The starting design is an 80-residue minibinder modelled against a putative enoyl-CoA hydratase/isomerase from Actinomycetes.

Starting binder: RRVRVRNGNYTFEADIIEGADGDPELAQLTQTDDDDDDDVDSYNAPLLLVDDDDDDYRVYEVTYYDDDDNEQTLVIRLRR

Target: MADETEPVVCGVADGVATLELNRPAAGNALDLEVGQALEAALDEVGPDPAVRCVLLLGRGPMFCGGGDVASMAAAPDRRRFVRELADAAHRVVTRLDALDRPVVAGVQGAAAGAGLALTLSADVVVAGESARLLTAYAGIGLTPDCGTSWLLPRTVGLRRALDLALTGRVLTAREALDWGLVSRVCADDAVRADATALAQALAAGPATALGRTRRLLRDGYARSLPEQLDAEADTISRTSEGEEAAALIEAFLTRRR

Predicted complex (target, then binder):
């Protein structure tokens, strides 16, 4: 299975595909190797019918402390290097967005830059009470990537997104919860367990309906209401003929509630 | 505010970032392996307040993993 020296450890158990960032000595920074490993893992788990929920974790004291700034500084052609890194990370974001399964993230320590972007790509986020979240781009004279400029205002509203992105403001876990950037806050040592339990609960549910619900909500921002109503009608009717819906409708009608 | 701290075989340069109320919340770290100056890692880590009793200083901790995946603690003292 996955080699424990891999930059991302991937495993599937109980319908949950866990993708764990595995460069803790480097703060789980998203470099080219990590990005390529995430892309490969998502290409394997995305079409896998055994996968009913995806769980994003980071090994060690922090989830993802940012992008690979040291390599940017060392690169002989910085523009080319940064474009290649962004393109690699964007293939990850595209794949996370395209999943037809829910995505849970457990966020301890820091979620900065690309780490914040990965948090935004998740559907339900469990954060440790000491977690800190920030965009981090402006502090080194750069602009957001990884979908941050699209996802952040859609998550917290434009004014809060501008505050985070322009001032370099750091959010505490409590502030992030209040702003809707994270879904749950728990004790720092419970992040992995609570995120895993949530992912397992989603994996035990109607994965097809949940994945299609995810798609409708995430796509709705780019549609007019009539377009969205048409997409809803198509989606609910197609979903109603599936085995999961049939079983749950039958269970409802036999009053096992 | 910038602080240099040595811990084991590593030298850390820490830029301290404050939250909305002005309290230190985060360290932007540059971690250099003293045995290999090409081995440099940069990342953001939360500052955890562990001692606020001194009149002149507050003491914070950062948790990190070394290259052998052993959990280590970096102590940062910041003047009030």
């Amino acid at each position: 299975m996955a080699d424990e020296t891999e930059p991302v450890v991937c495993g599937v158990a109980d319908g949950v595909a866990t993708l764990e960032l595995n460069r803790p000595a480097a703060g789980n920074a998203l470099d080219l190797e990590v990005g390529q490993a995430l892309e490969a893992a998502l290409d394997e788990v995305g079409p896998d019918p055994a996968v009913r929920c995806v769980l994003l974790l980071g090994r060690g004291p922090m989830f993802c402390g940012g992008g690979d700034v040291a390599s940017m500084a060392a690169a002989p052609d910085r523009r080319r290097f940064v474009r290649e890194l962004a393109d690699a990370a964007h293939r990850v974001v595209t794949r996370l967005d395209a999943l037809d399964r829910p995505v849970v993230a457990g966020v301890q320590g820091a979620a900065a830059g690309a780490g914040l972007a990965l948090t935004l790509s998740a559907d339900v986020v469990v954060a440790g009470e000491s977690a800190r979240l920030l965009t981090a781009y402006a502090g080194i004279g750069l602009t957001p990537d990884c979908g941050t400029s699209w996802l952040l205002p859609r998550t917290v509203g434009l004014r809060r997104a501008l505050d985070l992105a322009l001032t370099g403001r750091v959010l505490t876990a409590r502030e992030a919860l209040d702003w809707g950037l994270v879904s749950r806050v728990c004790a720092d040592d419970a992040v992995r367990a609570d995120a895993t339990a949530l992912a397992q609960a989603l994996a035990a549910g109607p994965a097809t309906a949940l994945g299609r619900t995810r798609r409708l909500l995430r796509d709705g921002y780019a549609r007019s209401l009539p377009e969205q109503l048409d997409a809803e009608a198509d989606t609910i009717s197609r979903t109603s003929e599936g085995e999961e819906a049939a079983a749950l409708i039958e269970a409802f009608l036999t009053r096992r509630r | 505010r910038r602080v240099r701290v040595r811990n084991g075989n590593y030298t850390f340069e820490a830029d301290i970032i404050e939250g909305a109320d002005g309290d230190p919340e985060l360290a932007q770290l540059t971690q250099t392996d003293d045995d290999d100056d090409d081995d440099v890692d940069s990342y953001n880590a939360p500052l955890l307040l562990v001692d606020d009793d001194d009149d002149d200083y507050r003491v914070y901790e950062v948790t990190y993993y070394d290259d052998d995946d052993n959990e280590q603690t970096l102590v940062i003292r910041l003047r009030r």

The binder lays its strands across a site made mostly of loops. Its 40–46 stretch runs past target A26, M62 and G65, while I17, E25 and L26 gather around target V170. Binder Y65 rests on target P24, G60 and P61, and D69 pairs with target R59. All structures and binding outcomes here are predictions, with no experimental measurements behind them.

The first mutant is E25K/A45E. E25 forms a salt bridge with target R132 and touches V170; A45 sits against target M62. The mutant is predicted to bind far more loosely than the starting design, which stays the incumbent. No reliable pose emerges. Lysine facing arginine and a carboxylate beside methionine are both plausible causes.

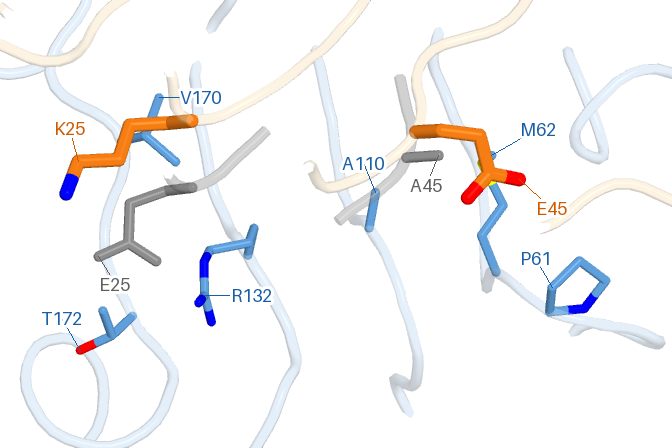
E25K/A45E near target R132 and M62, with old side chains gray, new ones orange and target residues blue. Dashes in these pictures mark polar contacts in a single prediction; the text goes by what most predictions agree on, which may be fewer bonds.

I17L/E25D alters two residues touching target V170, including the partner of R132. Its predicted binding underperforms the incumbent. L17 keeps its contact and D25 keeps the salt bridge, but D25 no longer reaches V170, and A45 leaves target M62. Charge alone may not replace glutamate's reach.

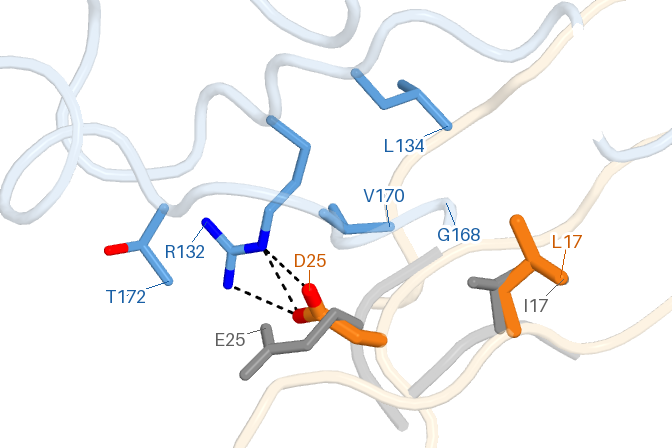
I17L/E25D beside target R132, L134 and V170.

In L48A/Y65R, the old leucine grazes target S130 and the tyrosine covers target P24, G60 and P61. With both edits installed, the design is expected to be a far inferior binder. Its placement becomes uncertain. Arginine probably suits this proline surface less than an aromatic ring, and brings positive charge near target R59.

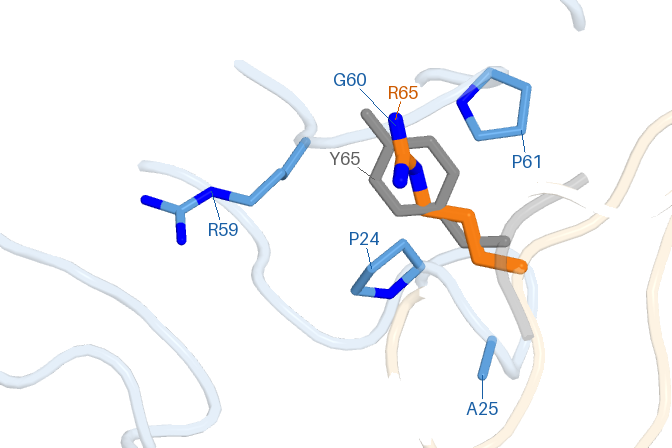
Y65R by target P24, R59, G60 and P61.

Q31L/Y43E replaces a glutamine brushing target A25 and a tyrosine lying against target A26, G27, M62 and G65. Upon these edits, the complex is predicted to form far less readily. No dependable pose remains. Exchanging a broad ring for a carboxylate on this uncharged patch is the likelier cause.

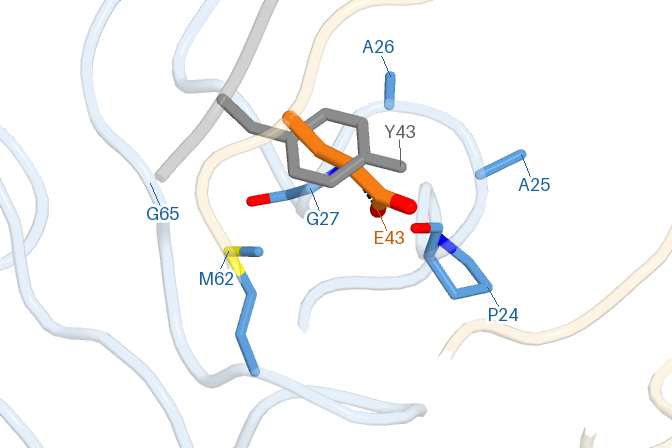
Y43E among target A26, G27, M62 and G65.

I17F/Y65W enlarges the side chains on target V170 and on the target P24/P61 patch. Predicted recognition is greatly improved, and this becomes the incumbent. W65 keeps the tyrosine's contacts and adds target R59. F17 shifts to target L134, E18 gains a backbone hydrogen bond with target V170, and L26 leaves target R132. The wider indole may cover the prolines better, though the edits share the credit.

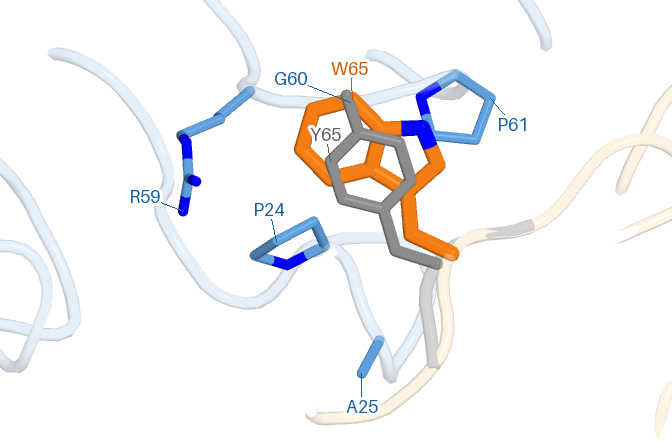
Y65W against target P24, R59, G60 and P61.

Y43F/N44V edits neighbours that both meet target G65. Y43 also spans target A26, G27 and M62, while N44 hydrogen-bonds to the glycine through backbone and side chain and touches target A112. This mutant is computed to bind far more loosely. F43 retains only M62, and V44 loses both hydrogen bonds, suggesting that the strand is poorly seated.

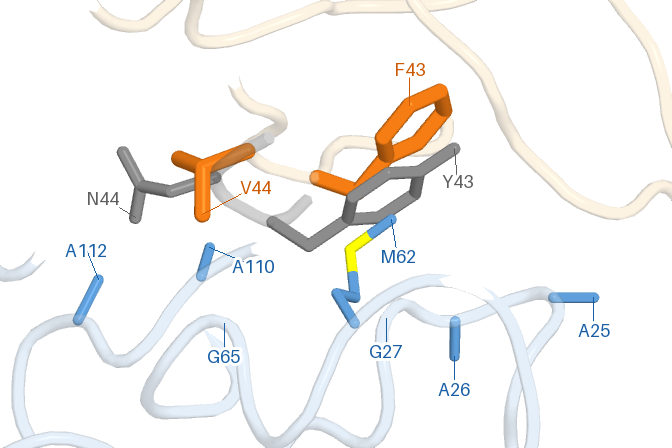
Y43F/N44V near target M62, G65 and A112.

D21E/Y43F pairs the same change to the tyrosine on target A26, G27, M62 and G65 with an edit at a loop residue lacking steady contacts. Its predicted binding falls short of the incumbent's. E21 stays free, F43 again holds only M62, and binder D41 and A45 lose packing. The hydroxyl probably helps position the ring.

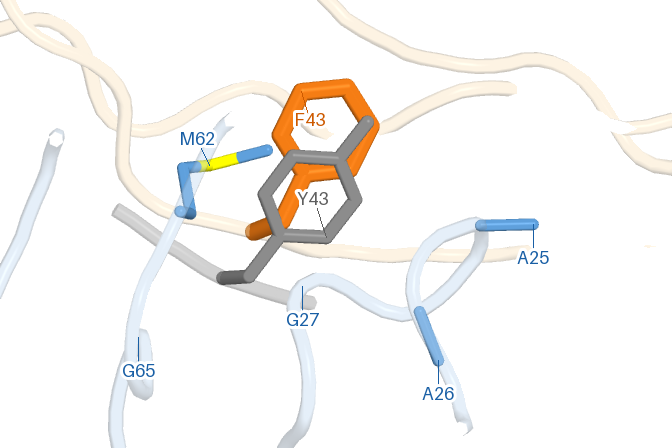
Y43F beside target A26, G27, M62 and G65.

N44V/L48R replaces the asparagine bonded to target G65 and a leucine with no steady contact. The model makes this a far inferior binder. V44 keeps the backbone bond but lacks the side-chain one, Y43 loses target G65, and P46 loses target R132. Branched valine may distort the strand, although R48, itself without steady contacts, could contribute.

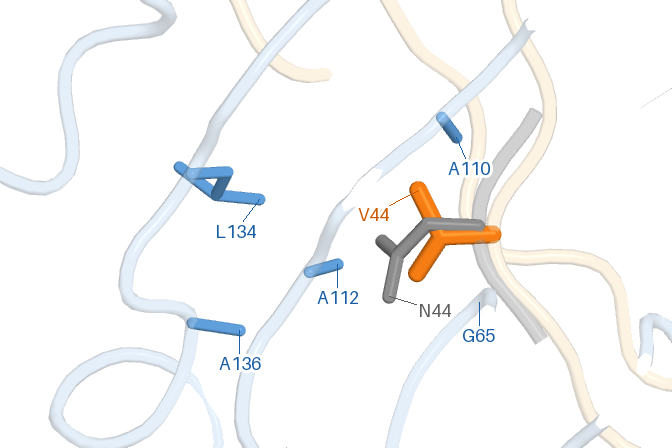
N44V by target G65 and A112.

L26A/D41V removes a leucine on target L134 and V170, and an aspartate that touches target A26 and pairs with target R23. The complex is predicted to form far more readily, making this the incumbent. Binder A26 keeps V170, and V41 keeps target A26 without the salt bridge. Binder A20 now meets target R169, and P46 adds target A110. Less bulk and charge may allow closer seating, but neither edit is isolated.

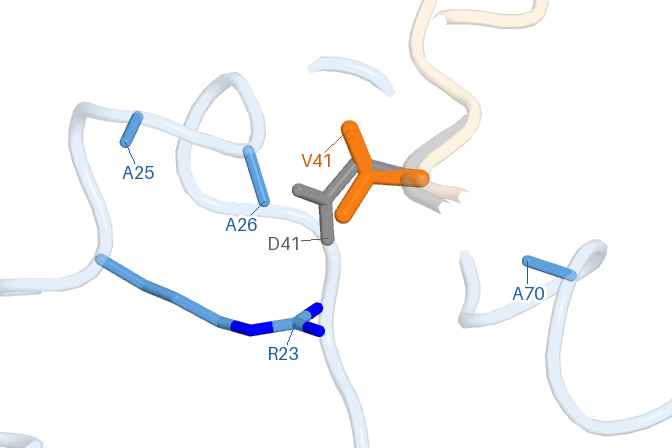
D41V near target R23 and A26.

Y64I/D69E changes a tyrosine skimming target P61 and the aspartate paired with target R59. Predicted recognition is about equal to the incumbent's, and the edits are not kept. I64 still skims the proline and E69 preserves the salt bridge, so either acid seems to serve.

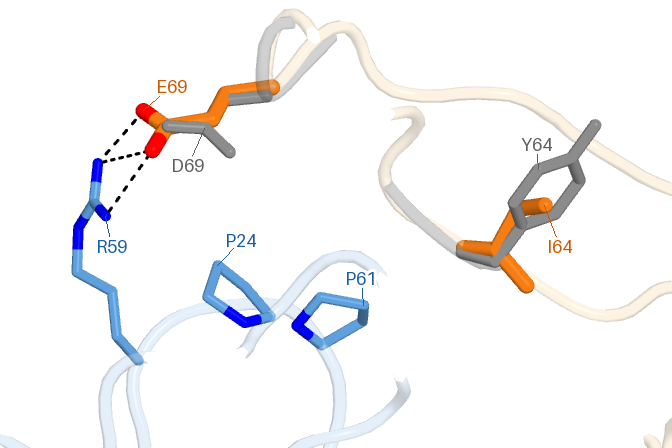
Y64I/D69E near target P61 and R59.

In S42H/P46R, the serine lightly touches target A26, A29, G67, V69 and A70, and the proline nestles against target G109, A110 and R132. The mutant is expected to bind far more loosely. The pose changes: H42 moves to target L134, G168 and V170, and R46 finds no steady partner. Added bulk, or a positive charge beside R132, may disfavor the earlier arrangement.

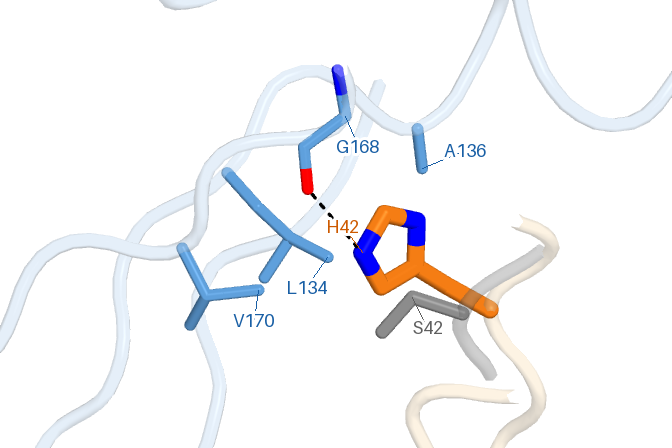
S42H by target L134, G168 and V170, with the old binder laid onto the new pose.

F17A/D66E removes the ring on target L134 and lengthens an acid grazing target A25. Its computed binding parallels the incumbent, which stays. A17 makes only glancing contacts and E66 still grazes A25. The ring looks dispensable here, hinting that W65 supplied more of the I17F/Y65W gain.

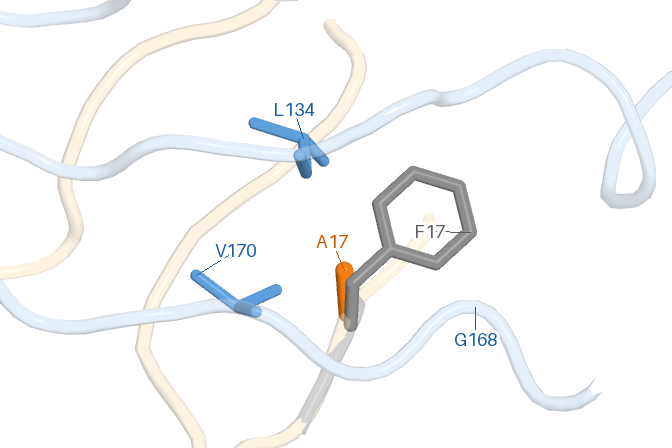
F17A near target L134 and V170.

Q28V/N44A replaces a glutamine brushing target V69 and I140, and the asparagine on target G65, A112 and L134. The result is a roughly equivalent binder in the model and is not adopted. V28 has no steady contact, while A44 retains the backbone bond and packing with G65. The amide thus seems optional, so valine's trouble may lie in its shape.

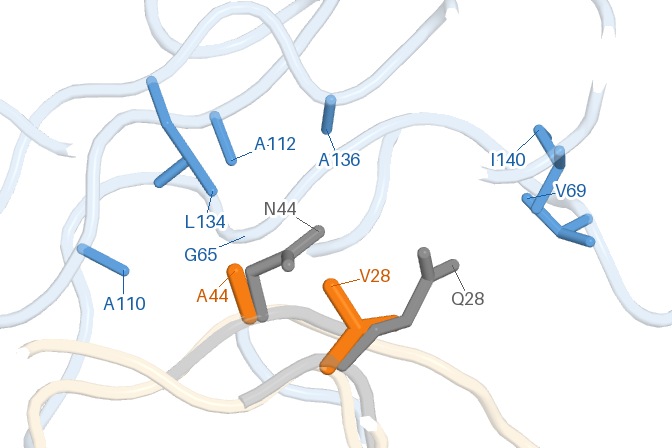
Q28V/N44A near target G65, V69, A112 and I140.

P46N/D66I changes the proline on target G109, A110 and R132, and the aspartate at the edge of target A25. The complex is expected to form far less readily. The model cannot place the binder reliably. Since position 66 contributes little contact, losing proline's rigid, nonpolar ring is the likelier explanation.

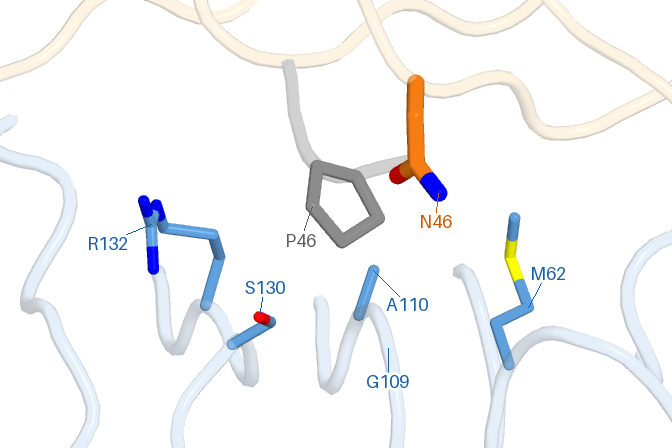
P46N among target G109, A110 and R132.

In E18Y/S42T, the glutamate bonds to target V170 through its backbone, and the serine has light contacts that include target V69. Predicted recognition roughly matches the incumbent, which is retained. Y18 keeps the bond, which needs no particular side chain, and T42 settles against V69 without evident gain.

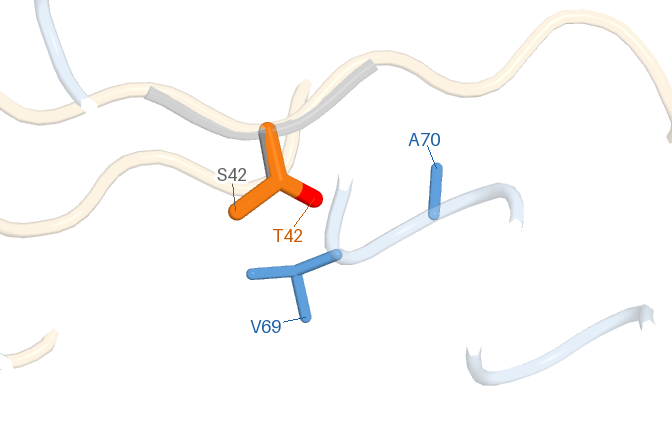
S42T beside target V69 and A70.

A45D/D69E edits the alanine on target M62 and the partner of target R59. This mutant is predicted to bind far more loosely. No convincing pose is found. D69E was tolerated earlier, so suspicion falls on a carboxylate pressed against methionine.

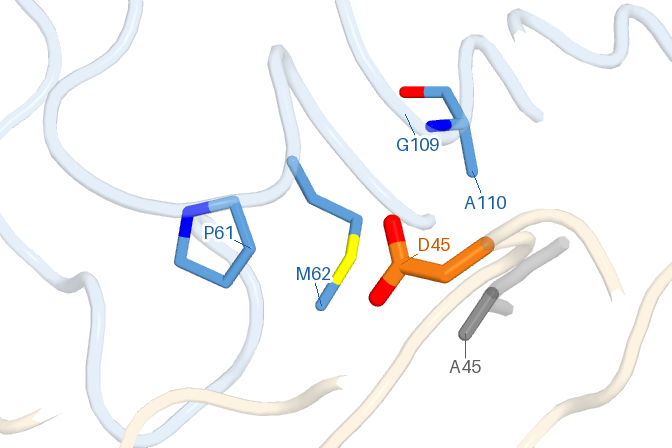
A45D near target M62, with the variant laid onto the earlier design's pose.

Q31N/A45E shortens the glutamine brushing target A25 and replaces the alanine on target M62. Its predicted binding falls far below the incumbent's. N31 has no steady contact. E45 still meets M62, but N44 loses its backbone bond to target G65 and V41 leaves target A26. A larger, charged residue probably pries the strand away.

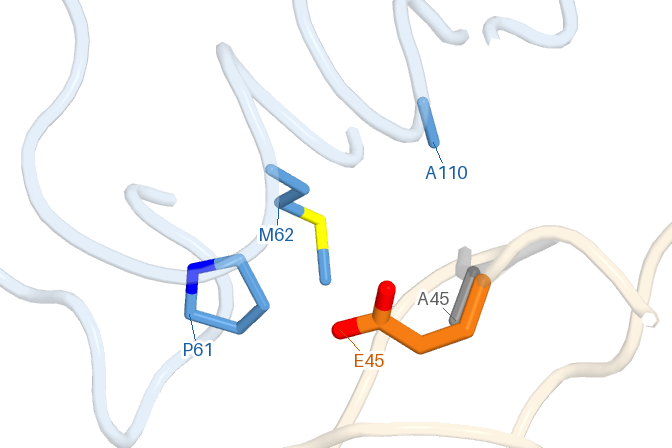
A45E by target P61, M62 and A110.

E25W/N44Y replaces the glutamate on target R132 and V170, and the asparagine on target G65, A112 and L134. With both rings installed, the design is expected to be a far inferior binder. It has no trustworthy pose. Tryptophan cannot form the salt bridge and tyrosine may crowd the glycine loop; either could be responsible.

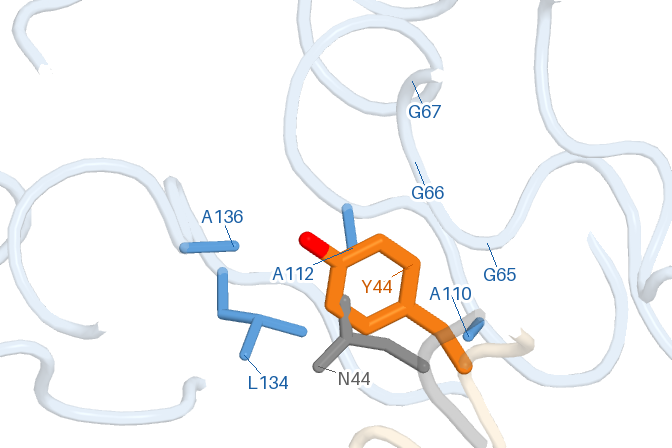
N44Y near target G65, A112 and L134, with the variant laid onto the earlier design's pose.

The best design overall carries I17F/L26A/D41V/Y65W. It has a confidently modelled interface and is predicted to bind far better than the start.

Final binder: RRVRVRNGNYTFEADIFEGADGDPEAAQLTQTDDDDDDDVVSYNAPLLLVDDDDDDYRVYEVTYWDDDDNEQTLVIRLRR

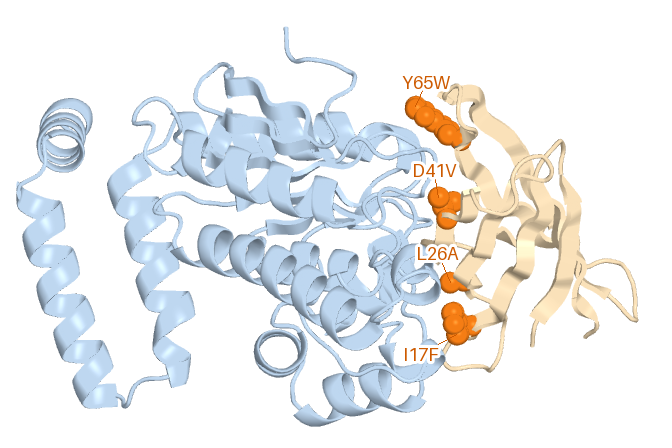
The final complex, with the target pale blue, the binder pale orange and side chains that differ from the start as orange spheres.

The predictions favor a closely seated binder strand at 43–46: tyrosine across target A26, G27, M62 and G65, asparagine or alanine at 44 with its backbone bonded to G65, alanine at 45 against M62, and proline at 46 against target G109, A110 and R132. Around this core they favor glutamate at 25 for target R132, tryptophan at 65 over target P24 and P61, and either acid at 69 for target R59. Alanine at 26 and valine at 41 are favored as a pair, while the side chains at 17, 18 and 64 appear permissive.

The changes to avoid, judging from paired edits, are acids at 43 or 45, loss of the hydroxyl at 43, branched or bulky residues at 44, replacement of P46, and positive charges at 25 or 65 beside the target's arginines.